# Mutation trials on an antibody Fv against Aquifex aeolicus aq_532

Target, the uncharacterized protein aq_532: SDYLLRAESLFSQLKDANAKEETPYLYGKVKGYYEAIKLYAVEYKEDRIKTLFTLMSKNTKKAVRGAYTEREPLTELITFEPRVYFEEYCDGIMDECFYEKHYEKEKFIELVDYFSLKRRVEFLRNHEGKYCAPFDFGMAEALFNAVSLELMQEKPDEKVLIALREKLEPILVMAEEKLRYAMKKELPCYRNRLSEHIGYWKP

Starting Fv: VH: QVTLKESGPTLVKPTQTLTLTCTFSGFSLSTFGVGVAWIRQPPGKALEWLADIYWDDDEDYYPALKNRLTITKDTSKNQVVLTMTNMDPVDTATYYCARIEHYMDAQGPFDYWGQGTLVTVSS VL: EIVLTQSPDFQSVTPKEKVTITCRASSSIGNYIHWYQQKPDQYPKLLIKFASESTSGVPSRFSGSGSGTDFTLTINSLEAEDAATYYCQQSYFWPMTFGQGTKVEIK

Structure prediction before any mutation:
Amino acid sequence: SDYLLRAESLFSQLKDANAKEETPYLYGKVKGYYEAIKLYAVEYKEDRIKTLFTLMSKNTKKAVRGAYTEREPLTELITFEPRVYFEEYCDGIMDECFYEKHYEKEKFIELVDYFSLKRRVEFLRNHEGKYCAPFDFGMAEALFNAVSLELMQEKPDEKVLIALREKLEPILVMAEEKLRYAMKKELPCYRNRLSEHIGYWKP
Amino acid sequence: QVTLKESGPTLVKPTQTLTLTCTFSGFSLSTFGVGVAWIRQPPGKALEWLADIYWDDDEDYYPALKNRLTITKDTSKNQVVLTMTNMDPVDTATYYCARIEHYMDAQGPFDYWGQGTLVTVSS
Amino acid sequence: EIVLTQSPDFQSVTPKEKVTITCRASSSIGNYIHWYQQKPDQYPKLLIKFASESTSGVPSRFSGSGSGTDFTLTINSLEAEDAATYYCQQSYFWPMTFGQGTKVEIK
């Protein structure tokens, strides 16, 4: 696989476009996908690398274009939606049946505290994380997407999930702290966007 | 079974706008990596890529024709529409739609094609 | 924009003989070259993807090779139904481009 050489080409394109400054959210997202790819490269998991690289490449294209056009949209959020099922068991003595709720891949969901991660990423996405903590939010979002994609695998790799979570957590915390600070200080990134959320009921 | 089919007018006058619809089945534009492209072929000449649109709403156009082309999709109807403005006799060609996938840092082949529709631009 | 130059433009070949078609790219495109067959009055059909990968339903007599800038499509024993125009196409650099085509006829 020549994905490392291809990644260098993508970063060269980002540098030429000054994407780190012009489209920091998408730049962070590209960086996050690259970090996830490197974790998979240790295990040589070709199929998983191809998916992540496709996402990295598409976000690079959008960052470069966005730097030129001064537009930076939110891009993909990939969520794992586990199937819920119920196990029925009956007590022959009491002639009663009981139902116990389970999630597919429950142990992997618990291993990474997936639902908590999902809520935290969605909060940033819905509350100006792109504007107040663009690099960290973008990077966290890409790593979260990698967690979701791994959970979607037929047999998730516990070692990879742990590594992804360990890399994701500090970045997610930093994004959350930057957003919290911006909200408390009413920084332009947050304050200027508040009117867009309320505007239809104002004169 | 993957199929694609082009529909629209076969005769257009110069300066008119051409609208072509690609209707497909056997795959969805909600599927990761998947896109639909338009390619044309003037009579007796080589194939020429025009535009594509992907599952993630990304759209691209051949640079010389960018200001004349618009590609849109309706994922629920399995349709992709190409609009080309200010038609000229040199635009006479067979127009094809085809399935494509984004593959790593580039694109894959056009793996399934429609039968094509000949569009003639003439007074 | 990447220019793909095919050689030859035209070939008339005796049945059962080997056909070789080359495609040269103006810059390196790795293995992101694909080959199509277009019979008269038909739509193109994908034969070989990523330089050398055969596609479903394509006879084994068709094969592809090459990397970087020089690519070859080979028909190791030409059949009557192989009379067609063959195109190479690159998908690595934007915009995607096609070669000018190579017409193969039965002698």
């Amino acid at each position: 696989s020549d994905y490392l050489l291809r990644a260098e080409s993508l970063f060269s394109q980002l540098k030429d476009a000054n994407a780190k400054e012009e489209t920091p959210y998408l730049y962070g997202k590209v960086k996050g996908y690259y970090e996830a790819i490197k974790l998979y490269a240790v295990e040589y998991k070709e199929d998983r690398i191809k998916t992540l690289f496709t996402l990295m490449s598409k976000n690079t294209k959008k960052a470069v274009r966005g730097a030129y056009t001064e537009r930076e949209p939110l891009t993909e959020l990939i969520t794992f939606e586990p199937r819920v099922y119920f196990e029925e068991y009956c007590d022959g003595i009491m002639d009663e049946c009981f139902y116990e709720k389970h999630y597919e891949k429950e142990k992997f969901i618990e291993l990474v505290d997936y639902f908590s991660l999902k809520r935290r990423v969605e909060f940033l996405r819905n509350h100006e994380g792109k504007y107040c903590a663009p690099f960290d939010f973008g990077m966290a979002e890409a790593l979260f997407n990698a967690v979701s994609l791994e959970l979607m695998q037929e047999k998730p790799d516990e070692k990879v999930l742990i590594a992804l979570r360990e890399k994701l957590e500090p970045i997610l915390v930093m994004a959350e702290e930057k957003l919290r600070y911006a909200m408390k200080k009413e920084l332009p990134c947050y304050r200027n966007r508040l009117s867009e959320h309320i505007g239809y009921w104002k004169p | 079974q993957v199929t694609l089919k082009e529909s629209g007018p076969t005769l257009v006058k110069p300066t008119q706008t051409l609208t072509l619809t690609c209707t497909f089945s056997g795959f969805s534009l909600s599927t990761f990596g998947v896109g639909v492209a338009w390619i044309r072929q003037p009579p007796g000449k080589a194939l020429e890529w025009l535009a594509d649109i992907y599952w993630d709403d990304d759209e691209d156009y051949y640079p010389a024709l960018k200001n004349r082309l618009t590609i849109t999709k309706d994922t629920s109807k399995n349709q992709v529409v190409l609009t080309m403005t200010n038609m000229d006799p040199v635009d006479t060609a067979t127009y094809y739609c085809a399935r494509i996938e984004h593959y790593m840092d580039a694109q894959g082949p056009f793996d399934y094609w429609g039968q094509g529709t000949l569009v003639t631009v003439s007074s | 924009e990447i220019v793909l130059t095919q050689s030859p433009d035209f070939q008339s070949v005796t049945p059962k003989e080997k056909v070789t078609i080359t495609c040269r790219a103006s810059s390196s495109i790795g293995n992101y070259i694909h080959w199509y067959q277009q019979k008269p009055d038909q739509y193109p059909k994908l034969l070989i993807k990523f330089a050398s990968e055969s596609t479903s339903g394509v006879p084994s007599r068709f094969s592809g090779s090459g990397s970087g800038t020089d690519f070859t499509l080979t028909i190791n024993s030409l059949e009557a139904e192989d009379a067609a125009t063959y195109y190479c196409q690159q998908s690595y650099f934007w915009p995607m481009t096609f070669g000018q085509g190579t017409k193969v006829e039965i002698k």

The site was helical and rich in positive charge. Target Lys58, Lys61, Lys62 and Arg65 faced aspartates in CDR-H2, while CDR-H1 and CDR-H3 covered the stretch around target Phe53 and Thr54. A second helical segment contributed target Arg6, Gln13 and Asp16.

Binder residues carry H: (heavy) or L: (light), and target residues have no prefix. Numbering is sequential along each chain. Nothing here was made or assayed; all structures and binding effects were computed.

## Trial 1: L:Phe50

The L:phenylalanine 50 to tryptophan form was predicted to grip the target far more tightly than the start, and became the incumbent, or best design so far. In CDR-L2, the phenylalanine had made no consistent contact, and the tryptophan only grazed Arg6. Elsewhere, hydrogen bonds formed from H:His102 to Thr54 and from H:Gln107 to Gln13, while H:Asp105 lost its Arg6 salt bridge. The new ring's own contact hardly explained the gain, so the effect may have been indirect.

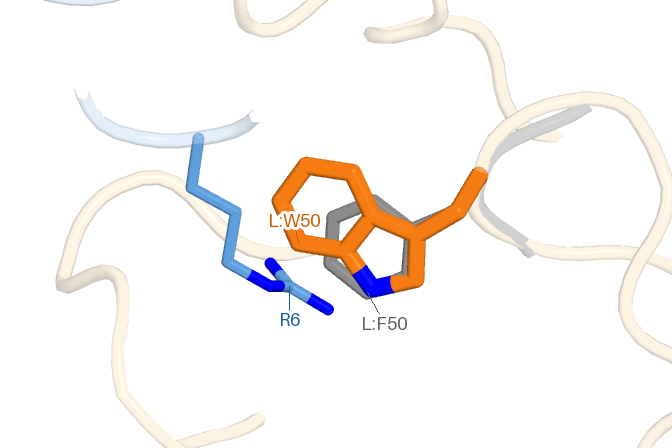
L:phenylalanine 50 to tryptophan near Arg6, with the old binder overlaid on the new pose (old side chain gray, new orange, target residues blue). Only one of the repeated predictions is pictured each time, with dashes for its possible hydrogen bonds; only those that persist from model to model count as bonds in the text.

## Trial 2: H:Asp60

The H:aspartate 60 to glutamate mutant was classed, by prediction, as strongly affinity-reducing. This CDR-H2 aspartate had packed against Lys61 and Arg65 and formed salt bridges with both. The mutant could not be placed reliably on the target. Since the charge was unchanged, the extra methylene probably spoiled the fit.

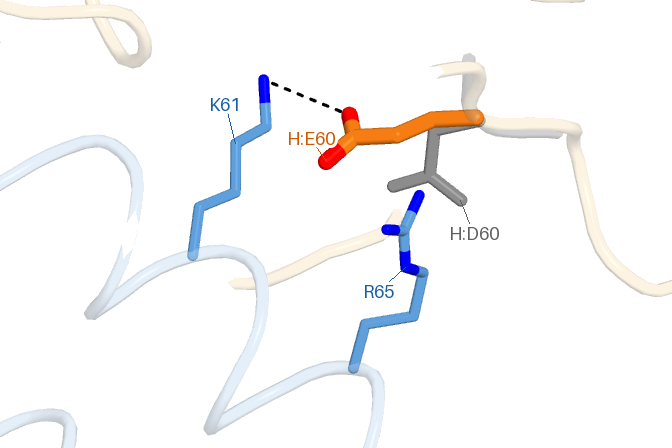
H:aspartate 60 to glutamate, with Lys61 and Arg65.

## Trial 3: H:Tyr54 and H:His102

With H:tyrosine 54 to glutamine and H:histidine 102 to isoleucine, the modelled complex was much weaker than the incumbent's. The CDR-H2 tyrosine had rested on Lys58, and the CDR-H3 histidine had packed against and hydrogen-bonded to Thr54. No dependable pose emerged, and either mutation could have been responsible.

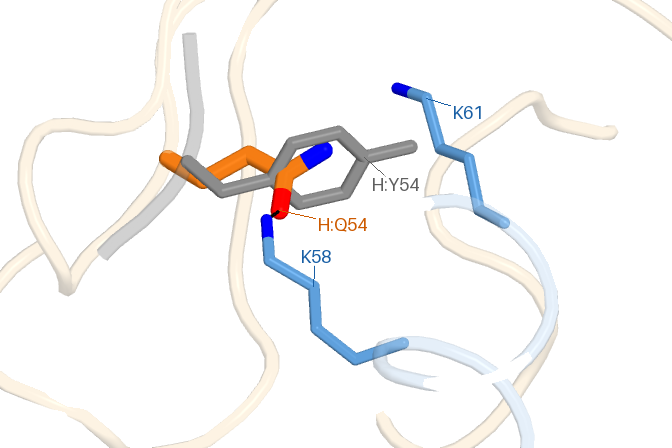
H:tyrosine 54 to glutamine, with Lys58 and Lys61.

## Trial 4: H:Met104

Introduced into the incumbent, H:methionine 104 to tyrosine produced no net change in predicted binding and was not kept. The tyrosine preserved this CDR-H3 position's packing against Lys50 and Phe53 and its backbone hydrogen bonds to Thr54. It also reached Tyr3 and hydrogen-bonded to Arg6, but H:His102 lost its packing against Thr54, perhaps offsetting those additions.

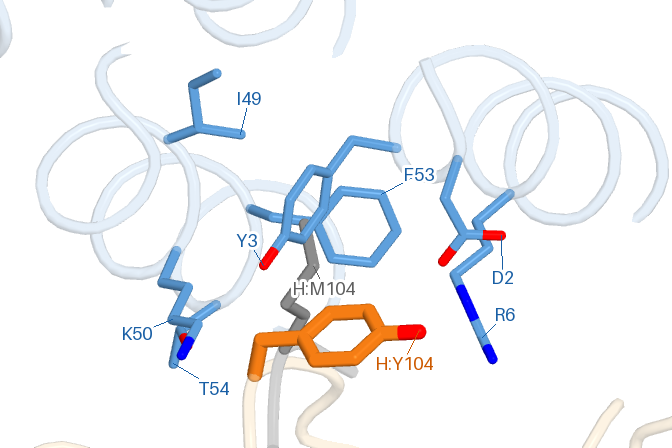
H:methionine 104 to tyrosine, with Tyr3, Arg6, Lys50, Phe53 and Thr54.

## Trial 5: H:Phe32

The H:phenylalanine 32 to tyrosine form was expected to hold the target far less tightly than the incumbent. The CDR-H1 phenylalanine had lain against Thr51, Thr54 and Leu55. An added hydroxyl might be crowded there, or buried without a partner, though the mutant's pose was too uncertain to tell.

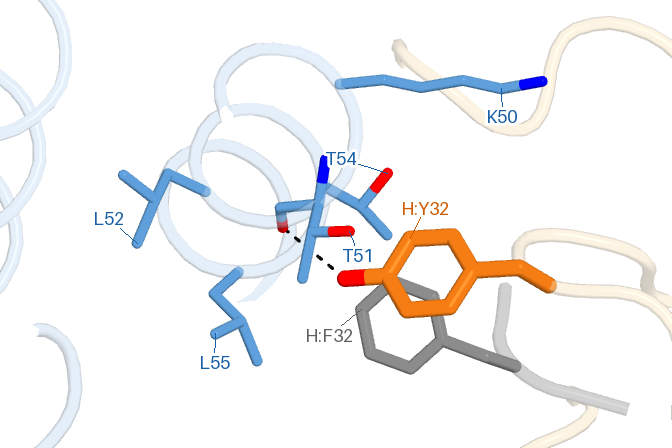
H:phenylalanine 32 to tyrosine, with Thr51, Thr54 and Leu55.

## Trial 6: H:His102 and L:Trp94

Pairing H:histidine 102 to lysine with L:tryptophan 94 to histidine was predicted to be strongly affinity-reducing, and gave no trustworthy pose. H:His102 had contacted Thr54, while L:Trp94 in CDR-L3 had leaned on Arg65 and Tyr68. Adding positive charge near a lysine-rich helix and shrinking an aromatic contact were both plausible causes.

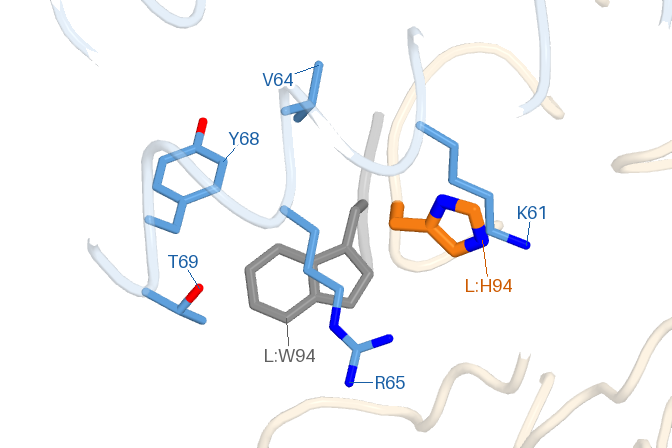
L:tryptophan 94 to histidine, with Arg65, Tyr68 and Thr69.

## Trial 7: H:His102 and L:Ser27

With H:histidine 102 to alanine and L:serine 27 to glutamine, the computed complex was tighter, and this variant became the incumbent. Alanine gave up the hydrogen bond to Thr54 and merely brushed it. In CDR-L1, glutamine just reached Asp16, where serine had made no lasting contact.

H:Trp55 gained packing against Thr54 and H:Ala106 against Ser57, although H:Met104 lost a backbone hydrogen bond to Thr54. The smaller residue at H:102 may have let its neighbours settle closer, but neither mutation was tried alone.

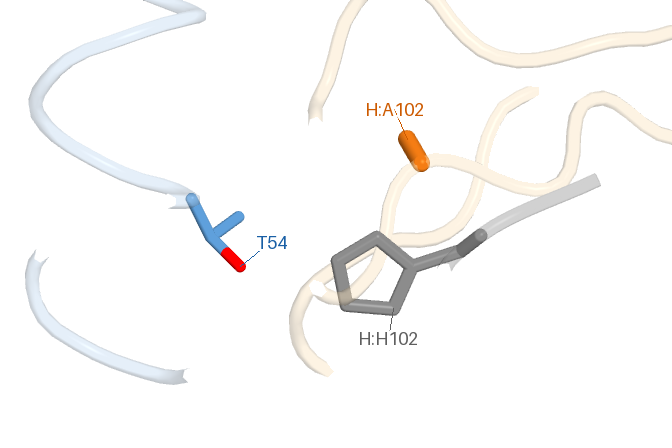
H:histidine 102 to alanine, with Thr54.

## Trial 8: L:Trp94 and L:Met96

Introduced together, L:tryptophan 94 to aspartate and L:methionine 96 to aspartate produced a large predicted loss in binding. The tryptophan had spanned Arg65, Tyr68 and Thr69, whereas its replacement contacted only Arg65, adding a salt bridge. L:Asp96 lost the methionine's faint contact with Lys61, and CDR-H2 rearranged its salt bridges. Complementary charge apparently could not replace broad packing in CDR-L3.

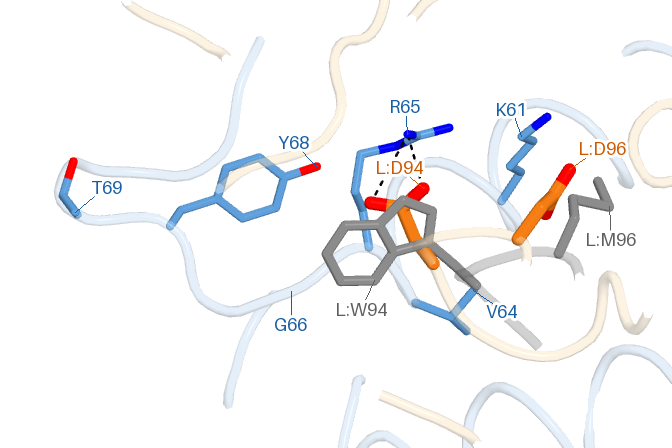
L:tryptophan 94 to aspartate and L:methionine 96 to aspartate, with Lys61, Arg65, Tyr68 and Thr69.

## Trial 9: H:Asp60 and L:Met96

The form carrying H:aspartate 60 to methionine and L:methionine 96 to leucine was predicted to grip far less tightly, and its placement was uncertain. L:Met96 had only skimmed Lys61, while H:Asp60 had formed salt bridges with Lys61 and Arg65. Losing the carboxylate seemed the likelier cause, given the sensitivity seen in trial 2, but the leucine could not be excluded.

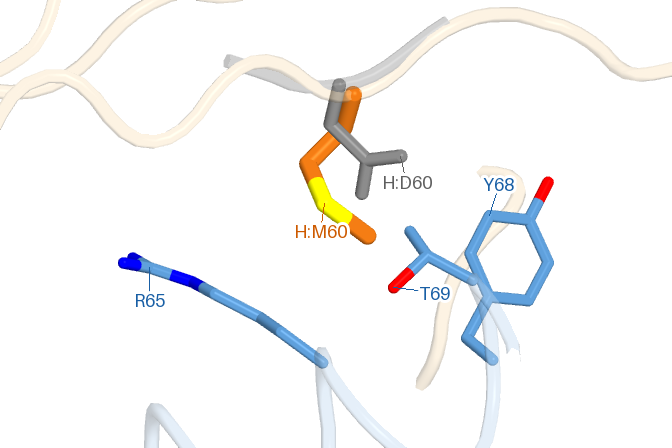
H:aspartate 60 to methionine, with Arg65, Tyr68 and Thr69, and the old binder overlaid on the new pose.

## Trial 10: L:Tyr92

For L:tyrosine 92 to leucine, the computed classification was strongly affinity-reducing. This CDR-L3 tyrosine had packed against Gln13 and hydrogen-bonded to that residue's backbone and to Asp16. Leucine instead lay against Ser9 and Leu10, with a backbone hydrogen bond to Gln13, and CDR-H2 lost some contacts with Lys58 and Lys62. The tyrosine's reach and hydroxyl probably helped anchor this polar patch.

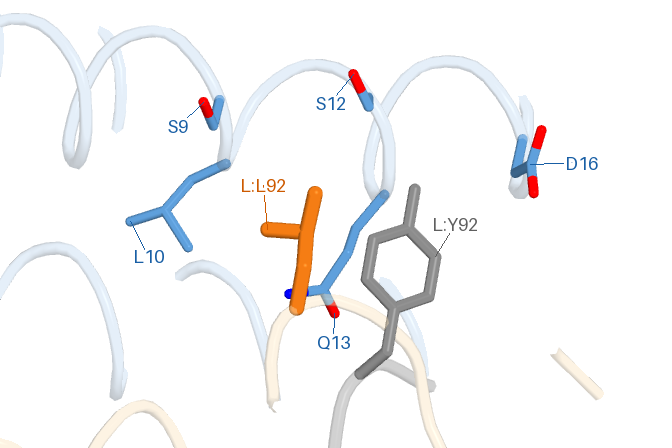
L:tyrosine 92 to leucine, with Ser9, Leu10, Gln13 and Asp16.

## Trial 11: H:Met104 and L:Met96

With H:methionine 104 to tyrosine and L:methionine 96 to tryptophan, the predicted complex was tighter than the incumbent's, and both mutations were carried forward. H:Met104 had packed only against Lys50; tyrosine added Arg6 and Phe53, a hydrogen bond to Asp2 and another backbone bond to Thr54. L:Trp96 turned a glancing contact with Lys61 into packing, and that lysine also gained a salt bridge to H:Asp52 and a hydrogen bond to H:Tyr54.

An indole can shelter a lysine's aliphatic stem while polar groups meet its tip. The neutral trial 4 hinted that the tryptophan mattered, although the background had since changed.

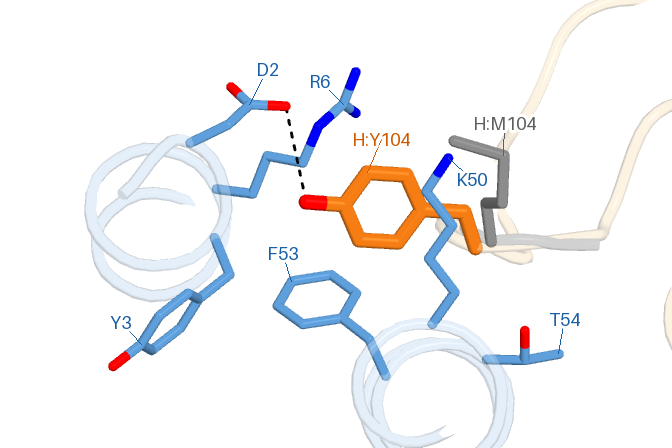
H:methionine 104 to tyrosine, with Asp2, Arg6, Lys50, Phe53 and Thr54.

## Trial 12: H:Gln107

Placed in the new incumbent, H:glutamine 107 to leucine left predicted binding about the same and was set aside. Both CDR-H3 side chains packed against Lys61, but only glutamine hydrogen-bonded to Gln13, suggesting that this bond was dispensable here.

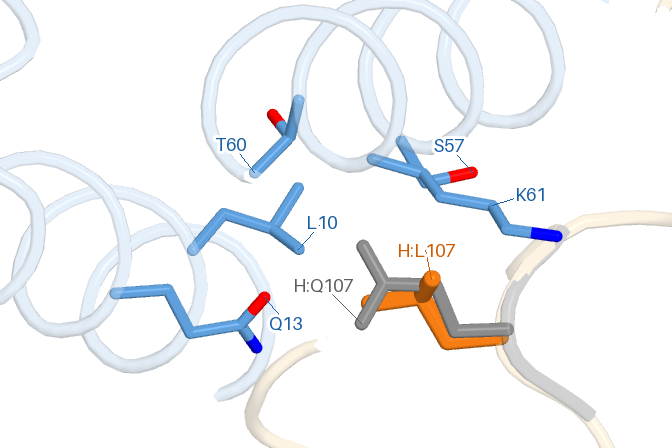
H:glutamine 107 to leucine, with Gln13 and Lys61.

## Trial 13: H:Tyr54

The H:tyrosine 54 to aspartate form was modelled as gripping about as tightly as the incumbent, which stayed. Packing against Lys58 and Lys61 and a hydrogen bond to Lys61 gave way to a salt bridge with Lys58, while H:Asp56 lost its own bridge to that residue. Charge attraction may have compensated for the missing ring.

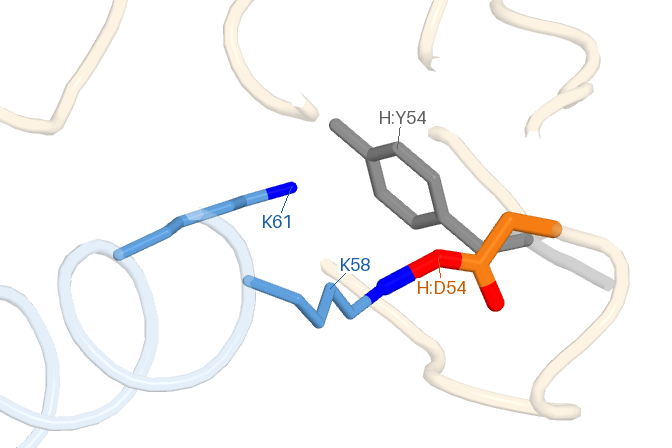
H:tyrosine 54 to aspartate, with Lys58 and Lys61.

## Trial 14: H:Ala102 and L:Trp96

Combining H:alanine 102 to serine with L:tryptophan 96 to tyrosine was predicted to be affinity-reducing. Serine still grazed Thr54, and tyrosine still lay against Lys61. However, Lys61 lost its H:Tyr54 packing and H:Asp60 salt bridge, and H:Tyr104 lost its bond to Asp2. These indirect losses may have explained the drop, which could not be assigned to either mutation.

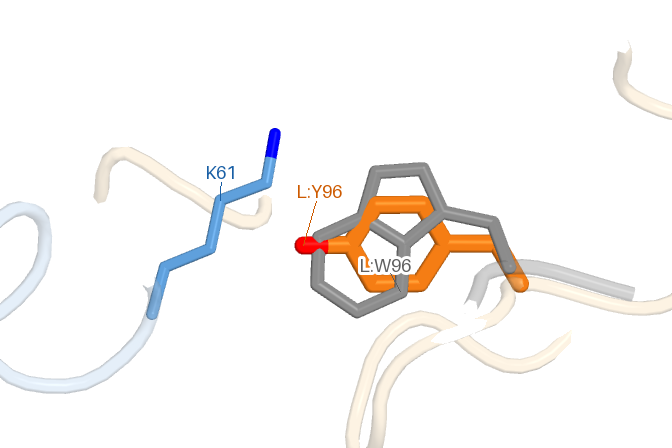
L:tryptophan 96 to tyrosine, with Lys61.

## The best design and what the target wanted

The trial 11 variant ranked highest: VH: QVTLKESGPTLVKPTQTLTLTCTFSGFSLSTFGVGVAWIRQPPGKALEWLADIYWDDDEDYYPALKNRLTITKDTSKNQVVLTMTNMDPVDTATYYCARIEAYYDAQGPFDYWGQGTLVTVSS VL: EIVLTQSPDFQSVTPKEKVTITCRASQSIGNYIHWYQQKPDQYPKLLIKWASESTSGVPSRFSGSGSGTDFTLTINSLEAEDAATYYCQQSYFWPWTFGQGTKVEIK

It differed from the start by H:Ala102, H:Tyr104, L:Gln27, L:Trp50 and L:Trp96, and was predicted to bind far more tightly, with a confidently modelled interface.

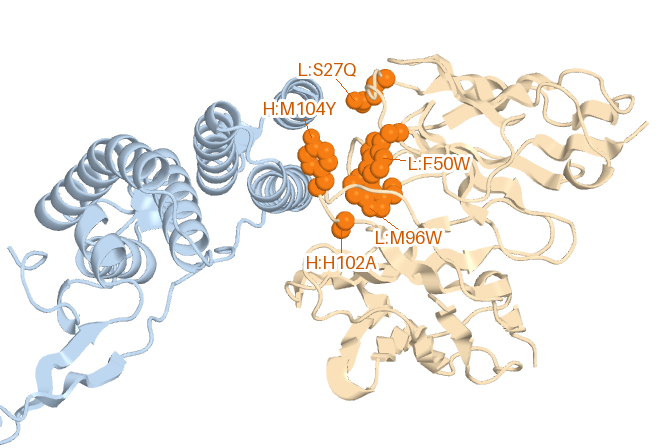
The final complex, with the target pale blue, the binder pale orange and side chains that differ from the start as orange spheres.

The predictions favored CDR-H2 carboxylates facing Lys58, Lys61, Lys62 and Arg65, particularly the short aspartate at H:60. Around these they favored aromatics: H:Phe32 on Thr51, Thr54 and Leu55, L:Tyr92 at Gln13 and Asp16, and L:Trp94 across Arg65 and Tyr68. L:Trp50 helped despite minimal contact. Small H:Ala102 with polar L:Gln27, and bulky H:Tyr104 with L:Trp96, were supported only as pairs, while H:54 tolerated aspartate and H:107 leucine.

The predictions argued against lengthening H:Asp60, adding a hydroxyl to H:Phe32 or swapping L:Tyr92 for leucine. On the weaker evidence of double mutants, they also disfavored neutralizing H:Asp60, putting isoleucine or lysine at H:102, and trading CDR-L3 packing for charge.